Interviewer: A tryptophan sits on one of the target's strands, with a glutamate nearby and a loop running past. The target is Celp0028 effector like protein, from Hypocreomycetidae.

Target sequence: MLSSNLLAAFLLSSVTALPSSRTYAPDDVIVILSDGSTGVMKAAEYDLLEAGTPVASPAASQNDTAASPISRRCEQSTEFQVISDEVLLGWDIAISPIAASIDGDATIAVSAGHSVSNTLSIGSSISTSFAEGILGMSMSIDYSQTWSTENSQSLSFAIPAGKYGVIISQPSIRRITGHVWSGCTDGPERKRTDFTSDSYENQNYGSMLWIKGVLRLCSSDKYPIPFCNGQGEHR

Starting binder, an 83-residue minibinder: VARRIRDYERVRRLIARLQTGPSPERRERALRRLEELVERGEFDDEHRRLFRKLVAEAKRRSPKDLRKLLIGKEYREVMRELQ

This is the structural model for those sequences.
């Protein structure tokens, strides 16, 4: 009995080359392929694959340990301890207006002016610029980097009849967490501060430079539109 | 009890210097201090063994590779205990 790779190929092949169309279907998800190019996957298949991906939560409020008065005559130093460095799936970022479809003829396109930046959240007892200098150098992160969308007619989605829709970016976030220890260089630490660093990678979607992740339509029967990933609503 | 706490806190500081120290010279000095502390400090035998292994790995790994090791499964529990 000959094993048939044709059956396995048909069952496993869900990524298709898109025609030269200006409008994606409502259930198309623009994904990043292993070679760094973009491709399309149907939402049902994509959602199954992403079910096991860790999702970013909002960074917790940073609390400092109460600082002890510094009265010692010693050389002081500050060290950054990395505890985790993970890639997480980010919450929805809207990259278009919201529109409604009455008869299924409505479309929306990515619009200019949506921005995201690399960030460092750190307790108030530590200079942010000092921390950005140290972590930026050691982790190869540019904390001044920002991305902004452009109007992009080639990134258009159809909205299902009777629904509201918005195009979203769900980013791949590199989240680094850790502690900052201060005190005498050769002594025990006196103060702990927490930090969280979120950073993004460049990705081209056609001519638009944006952040690495997926682009898709998020739709709902109701306004405001609930996030498709994360907590909150698109308004 | 007090010395034991201080020795664990000093290990934490030295490991942080190995991860994010600003220069190779400062990281190398931190490694020498860590090696000395691992042998002389008040640690559980299991932790001392793990810290000796860490010193050996730090001698042959880049700071990036050492950070990956420290946040991985083998060291995750002990690094959380050093918080």
């Amino acid at each position: 009995m000959l094993s048939s790779n044709l059956l396995a190929a048909f069952l496993l092949s869900s990524v298709t080359a898109l025609p030269s169309s200006r409008t994606y279907a409502p259930d198309d998800v623009i994904v990043i392929l292993s070679d760094g190019s973009t491709g399309v996957m149907k939402a049902a298949e994509y959602d199954l694959l992403e079910a096991g991906t860790p999702v970013a939560s909002p960074a917790a409020s940073q609390n400092d340990t109460a600082a002890s008065p510094i009265s010692r005559r010693c050389e002081q130093s500050t060290e950054f301890q990395v505890i985790s460095d993970e890639v997480l799936l980010g919450w929805d970022i809207a990259i278009s207006p919201i529109a409604a479809s009455i008869d299924g003829d409505a479309t929306i396109a990515v619009s200019a002016g949506h921005s995201v930046s690399n960030t460092l959240s750190i307790g108030s007892s530590i200079s942010t610029s000092f921390a950005e200098g140290i972590l930026g150098m050691s982790m190869s992160i540019d904390y001044s980097q920002t991305w902004s969308t452009e109007n992009s007619q080639s990134l258009s989605f159809a909205i299902p009849a009777g629904k509201y829709g918005v195009i979203i970016s769900q980013p791949s976030i590199r989240r680094i967490t850790g502690h900052v220890w201060s005190g005498c260089t050769d002594g025990p630490e006196r103060k702990r501060t927490d930090f969280t660093s979120d950073s993004y990678e460049n990705q081209n979607y056609g001519s638009m430079l944006w952040i690495k992740g997926v682009l898709r339509l998020c739709s709902s029967d109701k306004y405001p539109i609930p996030f498709c990933n994360g907590q909150g609503e698109h308004r | 009890v007090a010395r034991r706490i201080r020795d664990y806190e000093r290990v934490r500081r030295l490991i942080a210097r190995l991860q994010t120290g600003p220069s190779p010279e400062r990281r190398e000095r931190a490694l020498r201090r860590l090696e000395e502390l691992v042998e002389r400090g008040e640690f559980d035998d299991e932790h001392r063994r793990l810290f000796r292994k860490l010193v050996a790995e730090a001698k042959r790994r880049s700071p990036k590779d050492l950070r990956k090791l420290l946040i991985g499964k083998e060291y995750r529990e002990v690094m959380r205990e050093l918080q």

How do they meet?

Designer: The binder's first helix lies across that tryptophan, Trp181, the target strand containing Glu79, and the loop around Asp186. Its fourth helix reaches target Val82. Every structure and binding outcome here is computed, not measured.

Interviewer: The starting design is our reference. Binder Arg12 rests on target Trp181, and Ala16 on target Glu79 and Gln81. Does Arg12→Lys + Ala16→Tyr leave binding unchanged?

Designer: No, predicted binding falls sharply, and the variant has no reliable placement. Tyrosine may be too large for alanine's space, or lysine may cover the tryptophan less well than arginine's flat tip. The pair doesn't separate those effects.

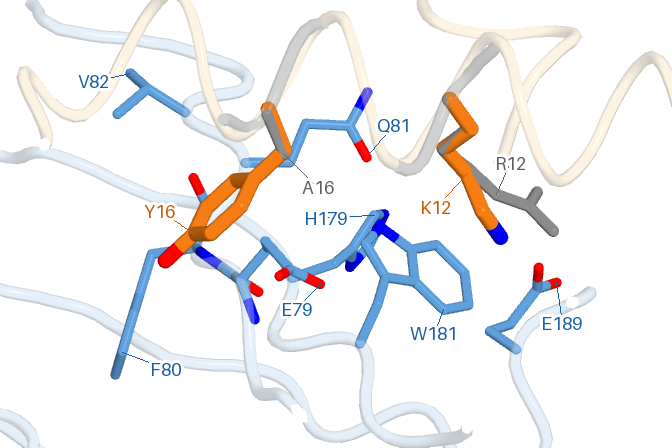
Arg12→Lys + Ala16→Tyr overlaid on the reference pose near target Glu79, Gln81 and Trp181, with old side chains gray, new ones orange and target residues blue. These views use one predicted model apiece and draw its polar contacts as dashes; the description keeps to bonds found in a majority of the models.

Interviewer: Binder Glu9 lies against target Pro188. Is the Glu9→Ser variant worth pursuing for binding?

Designer: Yes, it is predicted to bind better and becomes the reference. Ser9 hydrogen-bonds to target Glu189 and the backbone of Gly187, while binder Arg13 gains a bond to the target's Gly183 backbone. A small hydroxyl group probably suits this acidic loop better than another negative charge.

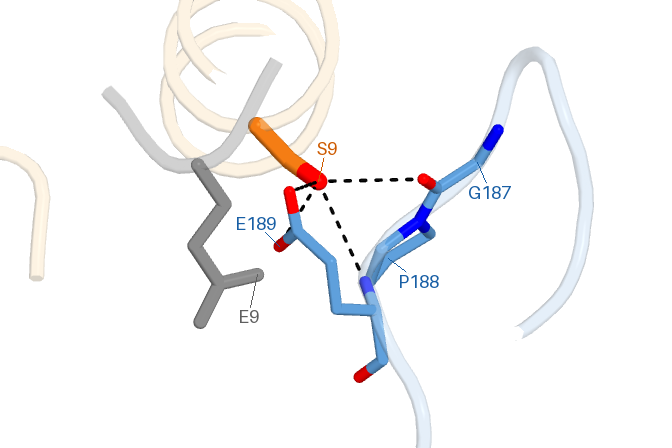
Glu9→Ser beside target Gly187, Pro188 and Glu189.

Interviewer: Ser9 makes those bonds, and binder Ile71 lies along the target from Val82 to Asp85. Does Ser9→Ala + Ile71→Thr help or hurt?

Designer: It hurts badly in the prediction, leaving no dependable complex. Alanine lacks serine's hydroxyl, and threonine offers less nonpolar surface than isoleucine. Either loss could be responsible.

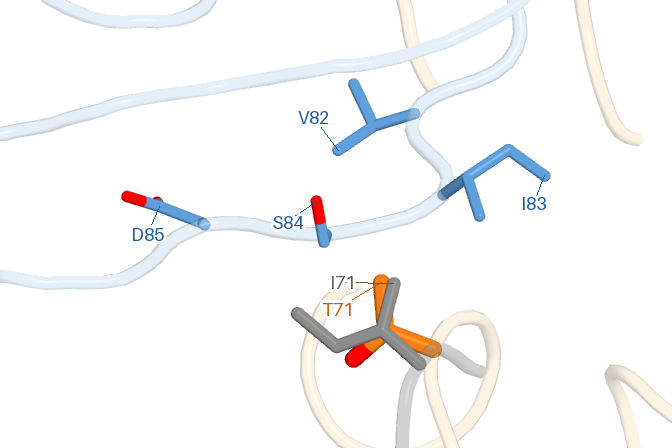
Ile71→Thr overlaid on the reference pose beside target Val82, Ile83, Ser84 and Asp85.

Interviewer: Pro22, in a binder loop, just grazes target Met137. If the binder carried Pro22→Leu, would its binding get stronger?

Designer: No, it is expected to weaken greatly, with no clear docking position. So faint a contact hardly explains that. Proline restricts the backbone, so it may be shaping the turn after the first helix.

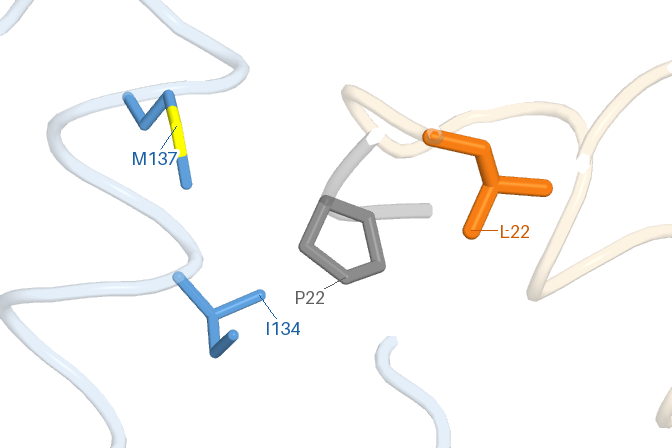
Pro22→Leu overlaid on the reference pose near target Ile134 and Met137.

Interviewer: Binder Thr20 hydrogen-bonds to the backbone of target Phe80 and nestles against that residue and Ser138. Can I order Thr20→Tyr without worrying about losing binding?

Designer: No, predicted binding drops steeply and the arrangement becomes uncertain. Threonine holds its hydroxyl close to the helix. Tyrosine puts one beyond a bulky ring, probably too far out to make the same bond.

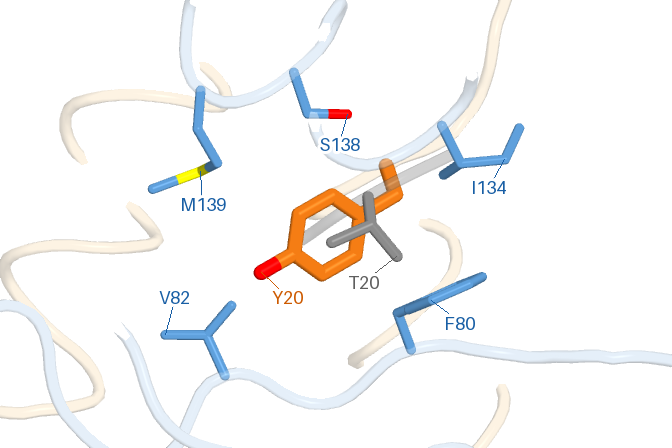
Thr20→Tyr among target Phe80, Val82, Ile134, Ser138 and Met139.

Interviewer: Back to binder Ala16, against target Glu79 and Gln81. Comment on whether Ala16→Glu favours or disfavours binding.

Designer: It strongly disfavours predicted binding, and no convincing fit emerges. Both tyrosine and glutamate are larger than alanine, which suggests limited room, though tyrosine came with another mutation. Glutamate may also repel target Glu79.

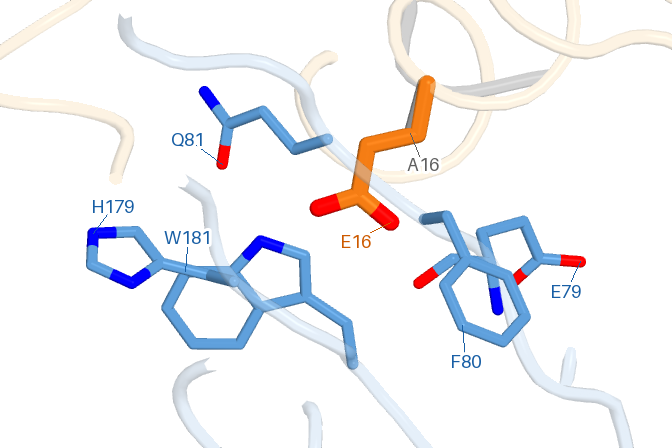
Ala16→Glu overlaid on the reference pose near target Glu79, Gln81 and Trp181.

Interviewer: Binder His47 and Leu66 have no lasting contact with the target. Does His47→Asp + Leu66→Trp leave binding unchanged?

Designer: No, computed binding goes down. Neither new residue engages the target, yet the binder's terminal Gln83 loses its hydrogen bond and packing with target His179. One or both mutations may shift the binder's helices.

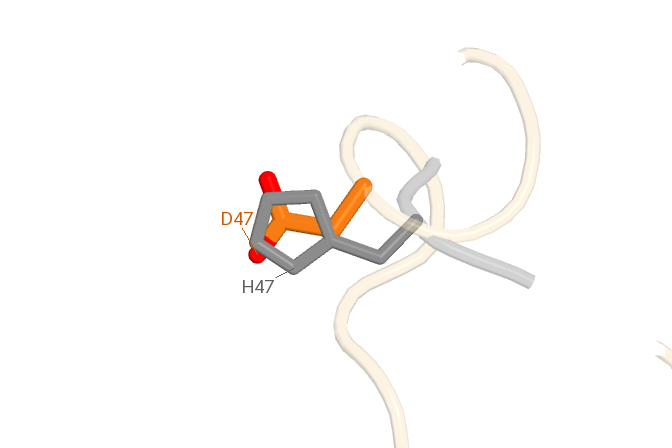
His47→Asp, with no target residue close enough to draw.

Interviewer: Binder Arg17 lies against target Glu79 and forms a salt bridge with it. Binder Gln19 touches target Val82 and hydrogen-bonds to its backbone. Is Arg17→Thr + Gln19→Ile worth pursuing?

Designer: No, it is predicted to bind far worse, without a settled position. Threonine has no charge for the salt bridge, and isoleucine's side chain cannot hydrogen-bond. Both are plausible causes.

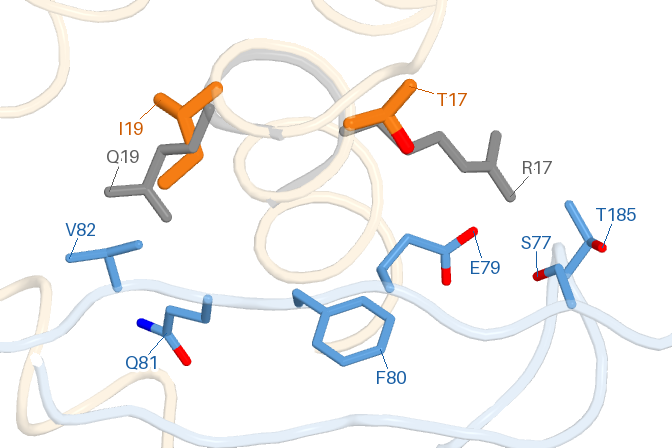
Arg17→Thr + Gln19→Ile overlaid on the reference pose near target Glu79, Gln81 and Val82.

Interviewer: Binder Arg13 hydrogen-bonds to the backbones of target Ser77, Gly183 and Cys184, and to Ser77's side chain. It also forms a salt bridge with Glu79 and leans on Trp181 and Ser182. Does Arg13→Glu help or hurt?

Designer: It hurts severely in the model, which finds no trustworthy complex. Arginine donates hydrogen bonds in several directions, suiting a cluster of backbone oxygens. Glutamate cannot donate them and would probably repel Glu79.

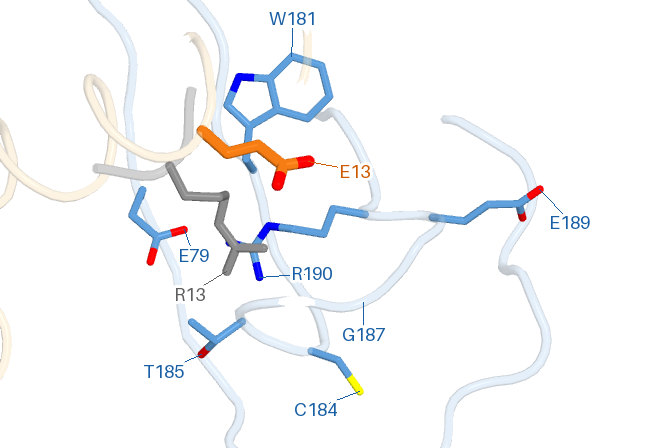
Arg13→Glu near target Glu79, Trp181, Cys184 and Thr185.

Interviewer: Arg17 pairs with target Glu79, and binder Met79 touches target Gln81. With Arg17→Tyr + Met79→Leu, would binding get stronger?

Designer: No, the prediction is much weaker binding and an unresolved placement. Both variants that replace Arg17 give up its charge, which suggests the salt bridge matters. Each includes another mutation, though, so that remains an inference.

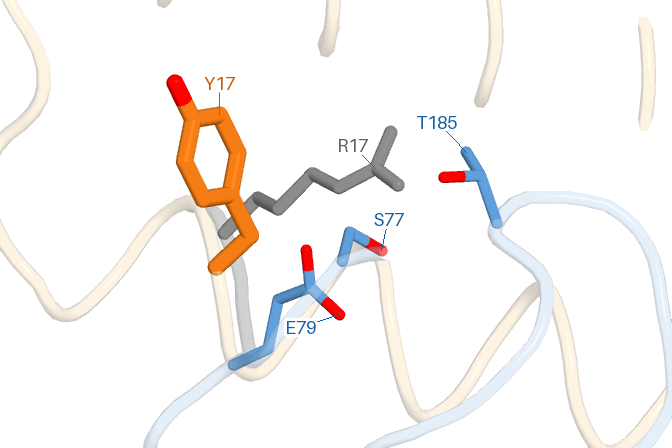
Arg17→Tyr overlaid on the reference pose near target Ser77, Glu79 and Thr185.

Interviewer: Return to binder Pro22, at the fringe of target Met137. Can I order Pro22→Glu without losing binding?

Designer: No, predicted binding drops, though less than with leucine. Glu22 brushes target Ile134, while binder Ala16 loses contact with target Glu79 and Gln19 stops packing against Val82. Since nonpolar and charged replacements both cost something, proline's backbone shape may be what counts.

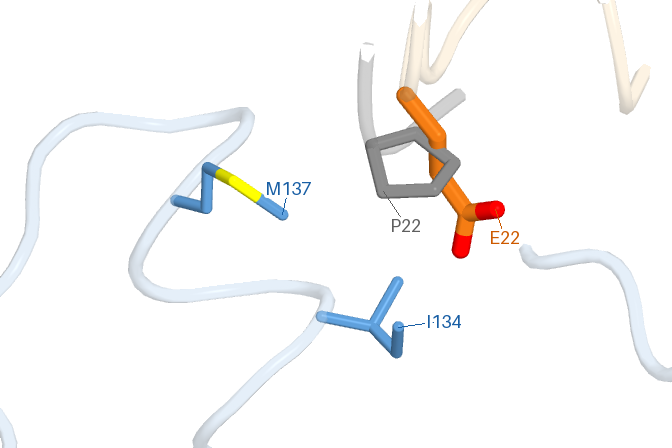
Pro22→Glu near target Ile134 and Met137.

Interviewer: In the reference, binder Arg12 touches target Trp181 and forms a salt bridge with Glu189, while Pro22 skims Met137. Comment on whether Arg12→Val + Pro22→Ser favours or disfavours binding.

Designer: It heavily disfavours modelled binding, and the docking is unreliable. Valine is short and uncharged, so it probably cannot replace arginine's contacts. But replacing Pro22 is costly by itself in other variants, so Arg12's share is unknown.

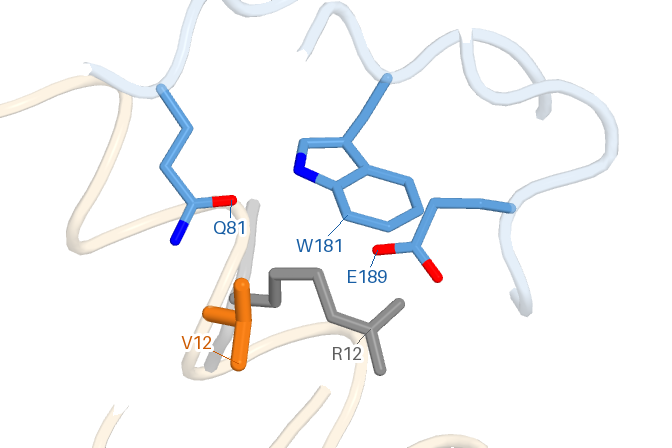
Arg12→Val overlaid on the reference pose near target Gln81, Trp181 and Glu189.

Interviewer: Neither Leu14 nor Leu37 of the binder touches the target consistently. Does Leu14→Tyr + Leu37→Val leave binding unchanged?

Designer: No, predicted binding goes up, and this becomes the reference, retaining Ser9. Tyr14 reaches target Thr185, while Val37 stays off the interface. Binder Ser9 gains a bond to Thr185's backbone and contact with Asp186, and Arg13 also meets Thr185. The larger ring may help seat the helix against this loop, although Val37 could contribute through the fold.

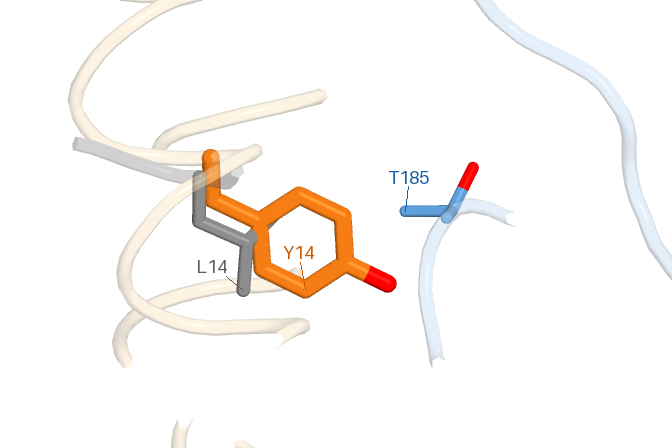
Leu14→Tyr beside target Thr185.

Interviewer: Binder Arg6 now rests on target Asp186, and Tyr14 on Thr185. Is Arg6→Tyr + Tyr14→Arg worth pursuing?

Designer: No, it is expected to bind far worse, with no credible placement. The swap removes a positive charge beside Asp186 and the ring against Thr185. The composition is unchanged, so position evidently matters, but neither mutation can be singled out.

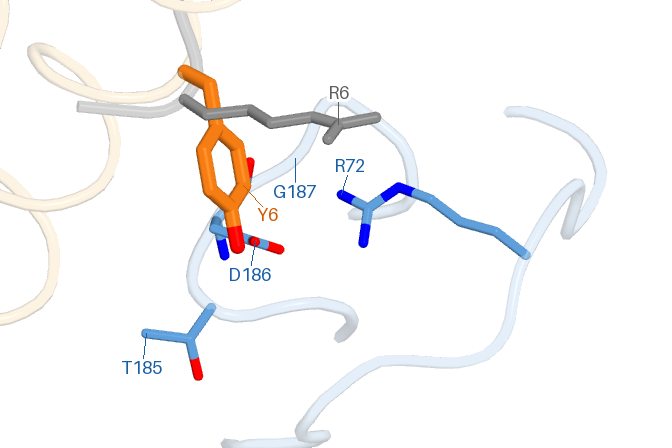
Arg6→Tyr overlaid on the reference pose near target Arg72, Thr185, Asp186 and Gly187.

Interviewer: Binder Arg67 lies against target Val82 and Met139 and hydrogen-bonds to the backbone of Ser138. Does Arg67→Asp help or hurt?

Designer: It hurts greatly, and the predicted complex loses definition. Arginine's long stem can cover nonpolar side chains while its tip donates a hydrogen bond. Aspartate is probably too short for the first job and cannot do the second.

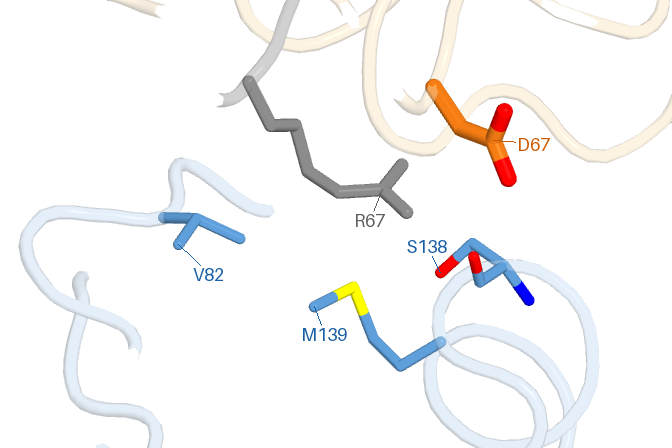
Arg67→Asp overlaid on the reference pose near target Val82, Ser138 and Met139.

Interviewer: Binder Leu54 and Glu81 make no persistent target contact. If the binder carried Leu54→Val + Glu81→Ile, would binding get stronger?

Designer: Yes, it is predicted to strengthen, making this the reference. Neither new side chain holds a target contact, but binder Met79 now settles against target Gln81, and binder Leu82 hydrogen-bonds to that glutamine through its backbone. The last helix may sit more favourably, though the contacts don't reveal which mutation is responsible.

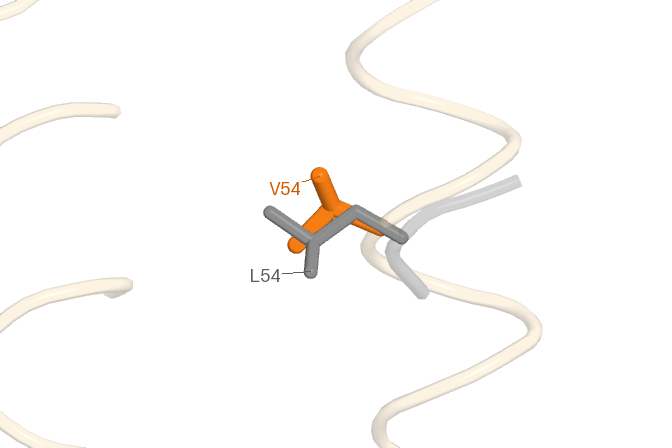
Leu54→Val, with no target residue close enough to draw.

Interviewer: Which design comes out best overall?

Designer: That last one, carrying Glu9→Ser + Leu14→Tyr + Leu37→Val + Leu54→Val + Glu81→Ile. It is predicted to bind far better than the start, with a confidently modelled interface.

Final sequence: VARRIRDYSRVRRYIARLQTGPSPERRERALRRLEEVVERGEFDDEHRRLFRKVVAEAKRRSPKDLRKLLIGKEYREVMRILQ

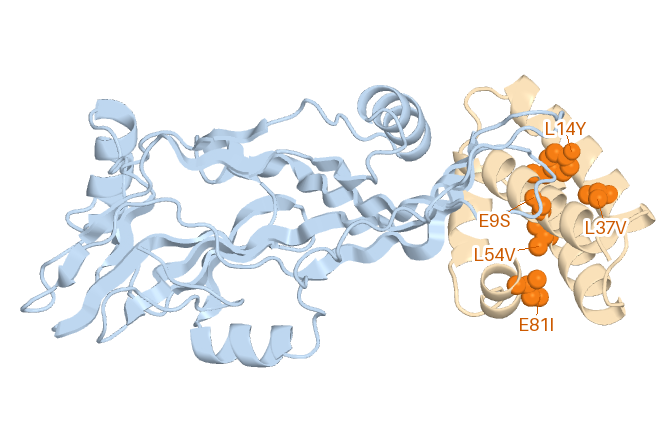
The final complex, with the target pale blue, the binder pale orange and side chains differing from the start as orange spheres.

Interviewer: What does this target want from a binder?

Designer: The predictions favour a helix rich in hydrogen-bond donors and positive charge. Binder Arg13 is central, engaging target Glu79, Trp181 and nearby backbone. Arg17 also pairs with Glu79 and Arg12 covers Trp181, though neither is changed alone. Against the target loop around Asp186, the favoured design has a small hydroxyl at position 9, an aromatic ring at 14, and arginines at 6 and 10.

Along the target strand, the models favour a small residue at binder position 16, a short hydrogen-bonding one at 20, and Gln19 reaching the backbone. Arg67 and nonpolar Ile71 cover target Val82, and the binder's tail meets target Gln81 and His179.

They disfavour acids at binder positions 13, 16 and 67, bulk at 16 and 20, and replacing Pro22. Mutations away from the interface can move predicted binding either way, so those positions deserve care too.